The target was osmotically inducible protein OsmC, from unclassified Candidatus Omnitrophota.

Target sequence: MALEVEIRYLEGEKFEIKSLKSGAKAYIDIRREEGYIPSTPNSSELFLASIGGCVMYYAKLYLVNAGIKFDKLKVRVSGEWTKQPVLMIKDIKVKISTDAELRDRKQAFLRFVHNCPVHNTIINTKEIKIEMEE

Starting minibinder: NEEVLREFRQMTSEERAKLIERYKSQLLGLQEFMEETEENGKELPEDFEQGIKQQIEQYQFYIAELEKLQ

Structure prediction before any mutation:
């Protein structure tokens, strides 16, 4: 079951994301000039968003499946740029905020959410292969 | 699969212990979710439910194999 997206250069520092399975589109804006307010996230923000979206899906799924009502569910993802050992994002933290009454289920909720596939991909991936397409 | 089992054998005892703890936590999370689903009379989409059951079996297998190496 393959997942495939295409990133195409559009203009300046804007790129188009296309899901090759569904045709759905989104955009990346990597422009970083002071005073500029981008209309779409940059690539690093989309990386964090992919984590948050997967966590949000599993969190919502748990609450709905457990019959726990909520009006607010929010996921906040943060990280810090570092140059050690290489230029990367370190200390990625995911914080879930909700008015749902979890009570004794809080730990079971968190354990389930830790099974989200994006989290698993990050902690289990050793290599990403980058090649030229002939 | 066989490549994963080879990687387990190449780990230190400390590395395997940490992995066992992580896999046990993830396994428990999936088991608790399935118990909650049954208790609430909910039905999951068939392919999602099958995927969770396969993940449970996979974690159980890997935990057993890791524990044999300790």
């Amino acid at each position: 079951m393959a997942l495939e997206v295409e990133i195409r250069y559009l203009e300046g520092e804007k790129f188009e994301i296309k899901s090759l399975k569904s045709g759905a589109k989104a955009y990346i804006d990597i422009r970083r000039e002071e005073g500029y307010i981008p209309s779409t996230p940059n690539s690093s923000e989309l990386f964090l968003a992919s984590i948050g979206g997967c966590v949000m899906y599993y969190a919502k799924l748990y609450l709905v499946n457990a019959g726990i009502k909520f009006d607010k569910l929010k996921v906040r993802v943060s990280g810090e740029w570092t140059k050690q050992p290489v230029l990367m994002i370190k200390d990625i933290k995911v914080k879930i905020s909700t008015d749902a009454e979890l009570r004794d289920r809080k730990q079971a909720f968190l354990r389930f959410v830790h099974n989200c596939p994006v989290h698993n991909t990050i902690i289990n991936t050793k290599e990403i292969k980058i090649e030229m397409e002939e | 699969n066989e490549e994963v089992l080879r990687e387990f054998r190449q780990m230190t005892s400390e590395e395997r212990a940490k992995l066992i703890e992580r896999y046990k936590s993830q396994l428990l999370g999936l088991q608790e979710f399935m118990e909650e689903t049954e208790e609430n009379g909910k039905e999951l989409p068939e392919d999602f439910e099958q995927g969770i059951k396969q993940q449970i079996e996979q974690y159980q297998f890997y935990i057993a194999e890791l524990e044999k190496l300790q």

All structures and binding effects described here were estimated by modelling, and none has been tested experimentally.

Design 1 made the swaps L30N + N40L + Y59N. The binder's Leu30 had rested on target Phe112 and Asn115, its Asn40 had hydrogen-bonded to the target backbone at Asn65 and Ala66, and its Tyr59 had grazed Asn115 and Asn120. The combination was predicted to weaken binding greatly. No reliable complex emerged; losing both hydrophobic packing and backbone hydrogen bonds was a plausible cause.

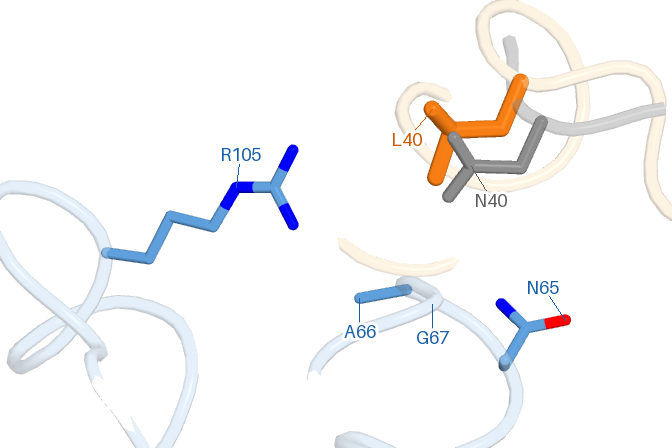
N40L beside target Asn65, Ala66, Gly67 and Arg105, with the old side chain gray, the new one orange and target residues blue. In every panel, a dashed line is a polar contact in that particular model; only those that persist from model to model count as bonds in the text.

Design 2 was E7I + E32S + L44D. Binder Glu7 and Glu32 had formed salt bridges with target Lys126 and Arg111 respectively, Glu32 also packing on Ala108, while Leu44 had skimmed target Asn65. These swaps produced weaker predicted binding. Both bridges disappeared and Ser32 scarcely reached Ala108, which together may have explained the decline.

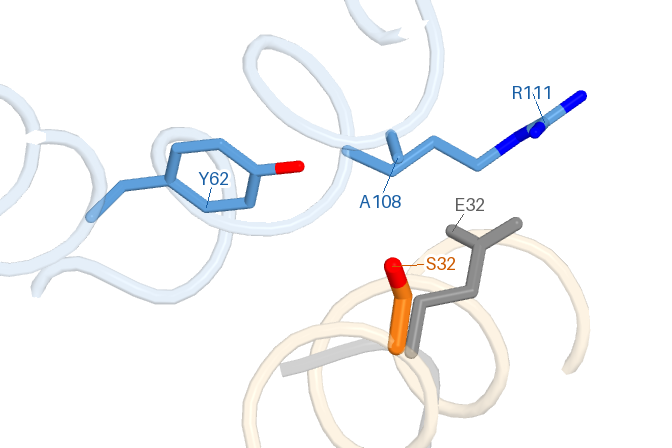
E32S with target Tyr62, Ala108 and Arg111.

Design 3 tried E39K, at a helix 2 position with no steady target contact. Binding was expected to increase, and this became the running best. Binder Glu36 gained packing on target Tyr62, but Thr37 lost its hydrogen bond to target Asn65 and Lys39 lay near the similarly charged target Arg105. The contacts offered no clear explanation.

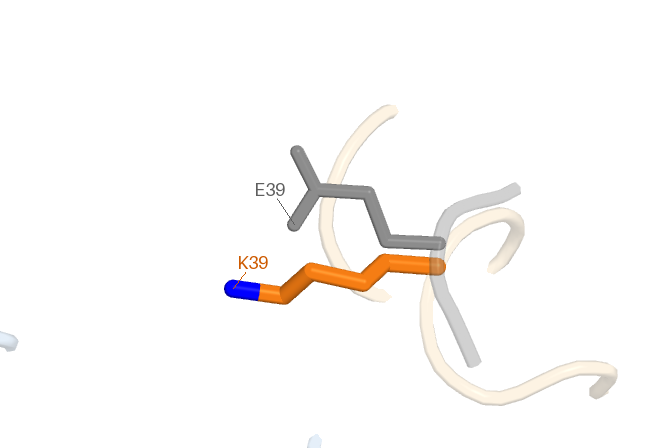
E39K, with no target residue close enough to draw.

Design 4, built on the E39K binder, added N40V + F48M + Q55L. Binder Asn40 had hydrogen-bonded to the backbone of target Ala66, Phe48 had packed against target Tyr58 and Leu61, and Gln55 had made no lasting contact. The swaps weakened modelled binding. Val40 still met Ala66 but had no side-chain group for the hydrogen bond, and Met48 kept only Leu61; either loss could have mattered.

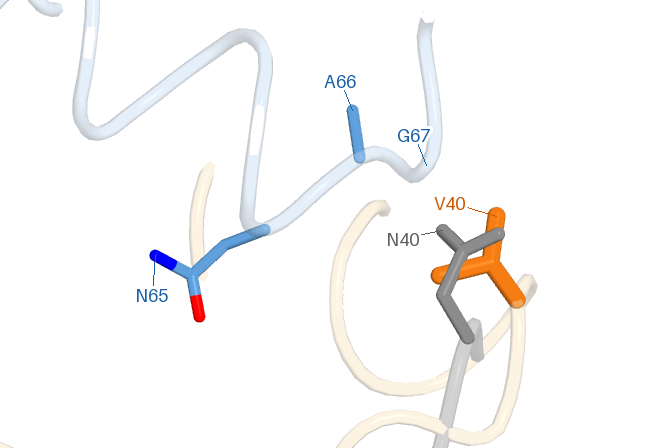
N40V with target Asn65, Ala66 and Gly67.

Design 5 tested E46A in helix 3, where the glutamate had no consistent contact with the target. The result was essentially unaltered predicted binding. Ala46 also stayed clear, suggesting that the interface had little use for this side chain.

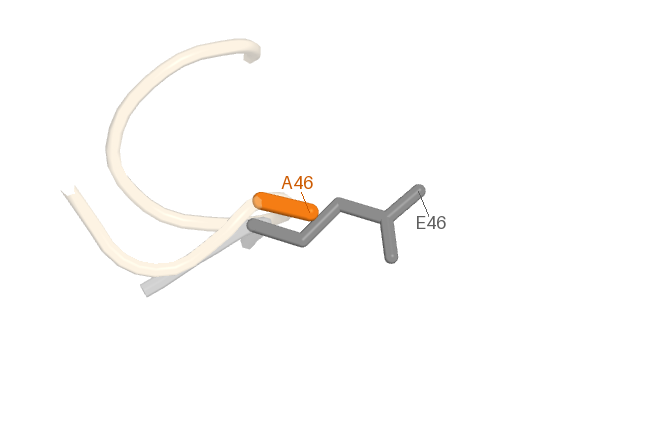
E46A, with no target residue within drawing range.

Design 6 combined E21A + E57A + Y59F. Neither binder glutamate had engaged the target, and Tyr59 had only brushed target Asn115 and Asn120. Binding was expected to stay level with the running best. Phe59 still brushed Asn115, and binder Gln26 gained a hydrogen bond to it. The two charges and the hydroxyl seemed dispensable.

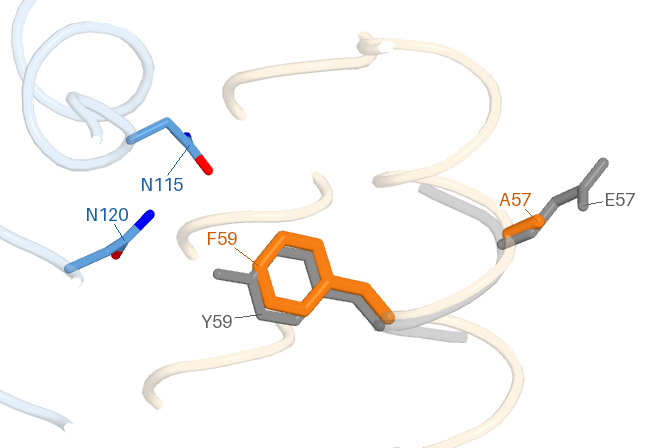
Y59F and E57A, with target Asn115 and Asn120.

Design 7 was E7Q + E36R + L44F. Binder Glu7 had paired with target Lys126, Glu36 had paired with Arg105 and packed on Tyr62 and Ala66, and Leu44 had grazed Asn65. The set sharply weakened predicted binding. Phe44 gained packing on target Leu61 and Asn65, but both salt bridges vanished and binder Asn40 lost its hold on Ala66. Arg36 now faced target Arg105, making repulsion a likely contributor.

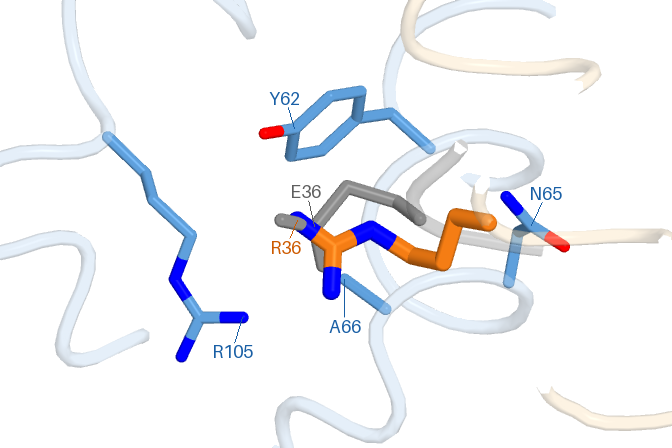
E36R with target Tyr62, Asn65, Ala66 and Arg105.

Design 8 introduced S25Q + G29E + L30T along helix 2. Binder Ser25 had skimmed target Arg111, Gly29 had lightly touched Arg111, Phe112 and Asn115, and Leu30 had packed on the latter two. The swaps produced much weaker computed binding. The model found no dependable pose, perhaps because glutamate crowded the glycine's space or threonine packed less well than leucine.

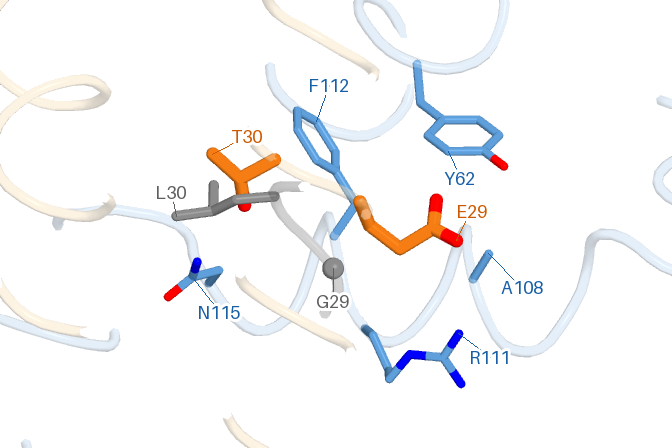
G29E and L30T with target Tyr62, Ala108, Arg111, Phe112 and Asn115.

Design 9 tried G29Y + F48L + Y59R. Binder Gly29 had sat by target Arg111, Phe112 and Asn115, Phe48 against Tyr58 and Leu61, and Tyr59 at the edge of Asn115 and Asn120. Binding was expected to fall far below the running best. Again no placement was trustworthy. A bulky ring at position 29 was a suspect, though the other swaps could have contributed.

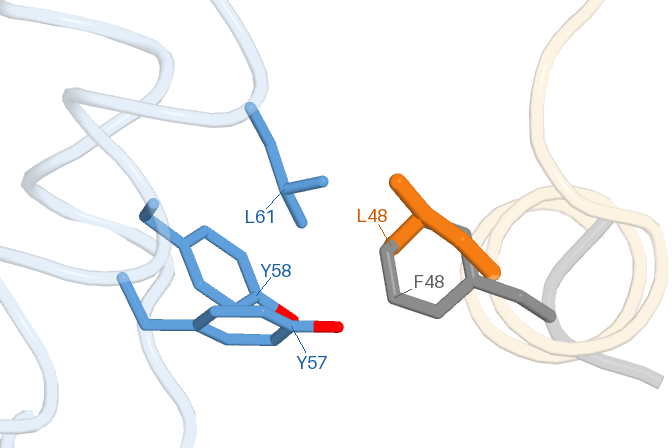
F48L with target Tyr57, Tyr58 and Leu61.

Design 10 isolated Y59F, removing the hydroxyl from a binder ring that had just reached target Asn115 and Asn120. It had no appreciable predicted effect on binding. Phe59 retained the light touch on Asn115, so the hydroxyl apparently added little.

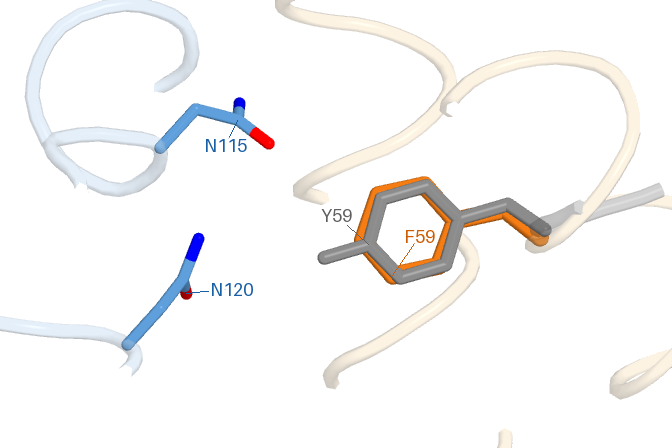
Y59F with target Asn115 and Asn120.

Design 11 was R22I + G29A + Q50E. Binder Arg22 had lain against target Ile123, Gly29 had grazed Arg111, Phe112 and Asn115, and Gln50 had lacked a steady partner. The outcome was far weaker modelled binding. With no credible complex to inspect, the effects of shortening residue 22 and enlarging residue 29 could not be separated.

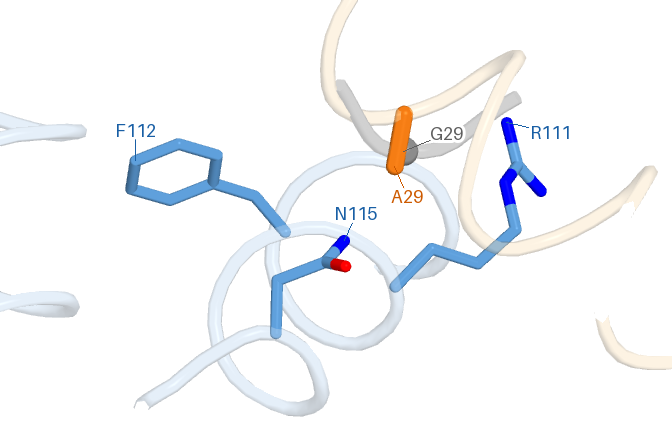
G29A with target Arg111, Phe112 and Asn115.

Design 12 made the single swap E32D, shortening a binder side chain that had packed on target Ala108 and bridged to Arg111. Binding was expected to remain about level. Asp32 kept Ala108 but lost the salt bridge, and binder Leu28 also slipped off Arg111. That bridge therefore seemed optional, although a regained hydrogen bond from binder Thr37 to target Asn65 may have compensated.

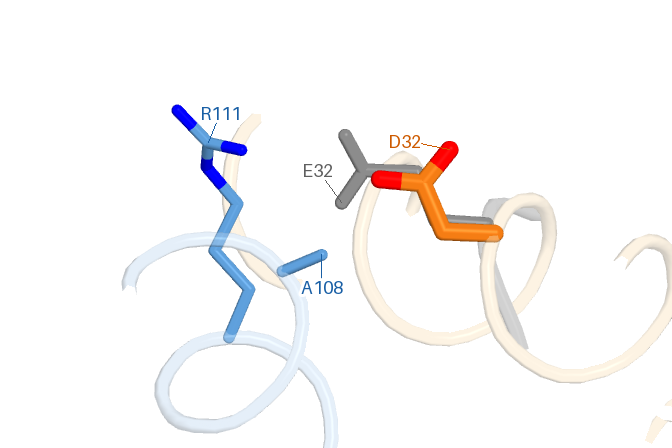
E32D with target Ala108 and Arg111.

Design 13 tested G29A alone, adding a methyl group where the binder's glycine had lightly met target Arg111, Phe112 and Asn115. It was predicted to weaken binding severely. Ala29 packed on Arg111 and Phe112, but binder Leu28, Glu32 and Glu36 lost packing on target Arg111, Ala108 and Tyr62 respectively. Even a methyl apparently wedged the helix away from its seat. Although alanine usually stabilizes helices, close approach seemed to matter more here, consistent with all three earlier designs that replaced Gly29.

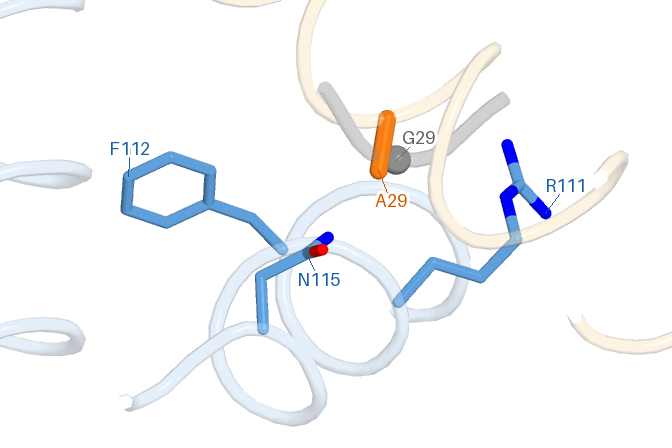
The lone G29A swap with target Arg111, Phe112 and Asn115.

Design 14 combined L30I + F33S + N40Y. Binder Leu30 had covered target Phe112 and Asn115, Phe33 had nestled among Leu61, Tyr62, Asn65 and Phe112, and Asn40 had bonded to the Ala66 backbone. These swaps gave much weaker predicted binding. Ile30 lost Phe112, Ser33 lost Leu61 and Asn65, and Tyr40 packed on Ala66 and Gly67 without the hydrogen bond. Stripping hydrophobic cover from the middle of the site was probably part of the cost.

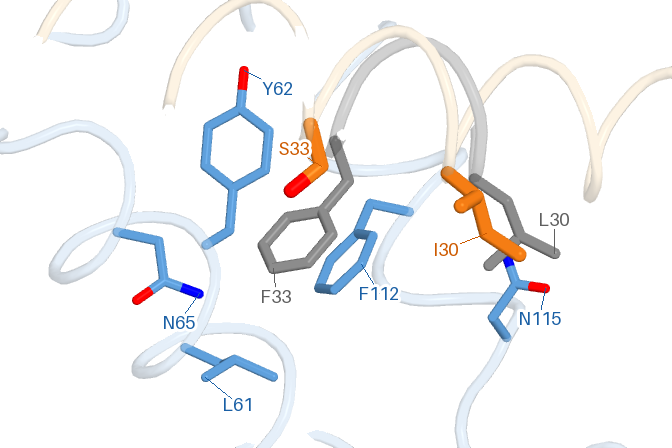
F33S and L30I with target Leu61, Tyr62, Asn65, Phe112 and Asn115.

Design 15 was S25D + F33Y + F48V. Binder Ser25 had skimmed target Arg111, while Phe33 and Phe48 had both packed on target Leu61, among other neighbours. Binding was expected to drop steeply relative to the running best. Asp25 formed no salt bridge, Tyr33 lost Leu61, and Val48 made no steady contact. Uncovering Leu61 and putting a hydroxyl into a largely hydrophobic patch were both plausible causes.

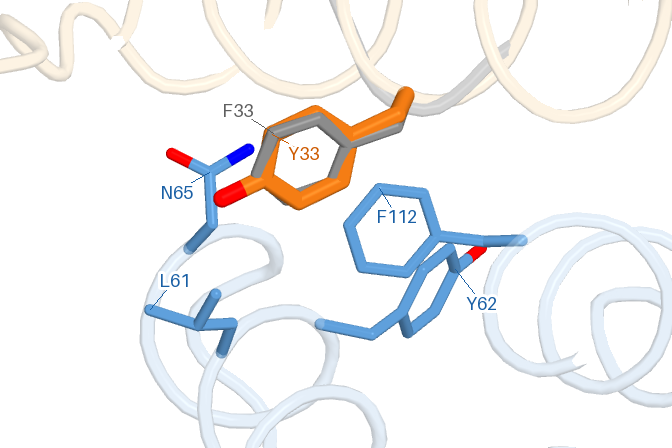
F33Y with target Leu61, Tyr62, Asn65 and Phe112.

Design 16 introduced G51M + Y59F + Y62D in helix 3. The binder's Gly51 and its own Tyr62 had made no steady target contact, and Tyr59 had brushed target Asn115 and Asn120. The set improved predicted binding and became the running best. Met51 just reached target Tyr58, Phe59 grazed Asn115, and Asp62 stayed clear. Since Y59F alone had been neutral, the other swaps probably mattered. Methionine may have steadied the helix better than glycine, but the sparse contacts left the cause unsettled.

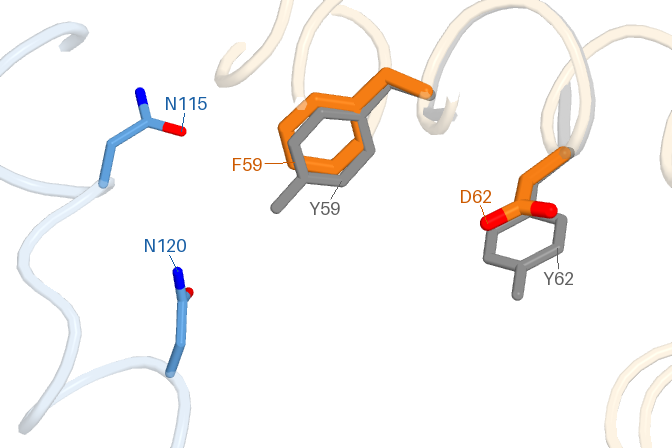
Binder swaps Y59F and Y62D, with target Asn115 and Asn120.

Design 17 added E7I + N40S + F48I to that new running best. Binder Glu7 had bridged to target Lys126, Asn40 had bonded to the backbone of Asn65 and Ala66, and Phe48 had packed on Leu61. The swaps produced weaker computed binding. The bridge disappeared, Ser40 kept only the Asn65 hydrogen bond, and Ile48 merely skimmed target Tyr57 and Leu61. Several modest losses may have added up.

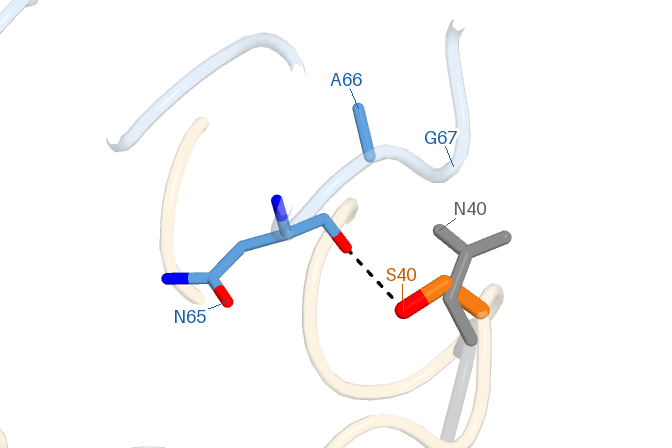
N40S with target Asn65, Ala66 and Gly67.

Design 18 tried F48M alone, replacing the binder ring that had rested on target Leu61. Binding was expected to stay level with the running best. Met48 preserved that packing, though binder Asn40 lost its bond to the target Asn65 backbone. A long hydrophobic side chain evidently could stand in for the ring, hinting that design 4 had suffered from its other swaps.

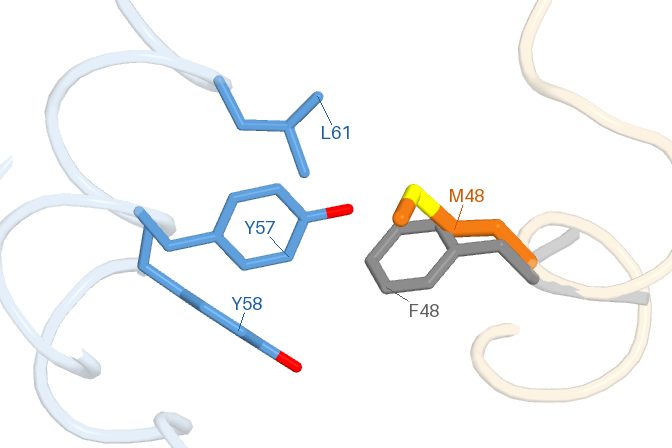
F48M with target Tyr57, Tyr58 and Leu61.

Design 16 was the overall best, carrying E39K + G51M + Y59F + Y62D. Its modelled interface was confident, and its predicted binding was far better than that of the starting binder.

Final sequence: NEEVLREFRQMTSEERAKLIERYKSQLLGLQEFMEETEKNGKELPEDFEQMIKQQIEQFQFDIAELEKLQ

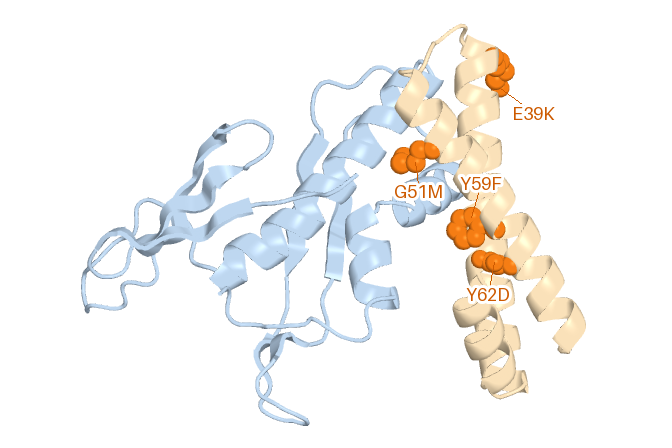
The final complex, with the target pale blue, the binder pale orange and the changed side chains as orange spheres.

The predictions favored a binder whose second helix lay close against the target, with glycine at position 29 facing target Arg111, Phe112 and Asn115. They favored hydrophobic Leu30 and Phe33 on target Phe112, with Phe33 also covering Leu61 and Tyr62, and phenylalanine or methionine at position 48 to reach Leu61. Around this core, the best model had binder Asn40 hydrogen-bonding to the target backbone at Asn65 and Ala66, and Glu7 and Glu36 pairing with target Lys126 and Arg105. Position 32 accepted either acidic residue. Binder Gln26, never swapped, hydrogen-bonded to target His114, Asn115 and Asn120. The predicted gains came from swaps outside these main contacts.

The clearest thing to avoid was any enlargement of binder position 29. On weaker evidence from combined swaps, the predictions also disfavored polar or branched replacements for Leu30, polar ones for Phe33, shorter aliphatic residues at 48, loss of the hydrogen bonds at 40 or the charge at 7, and a positive charge at 36.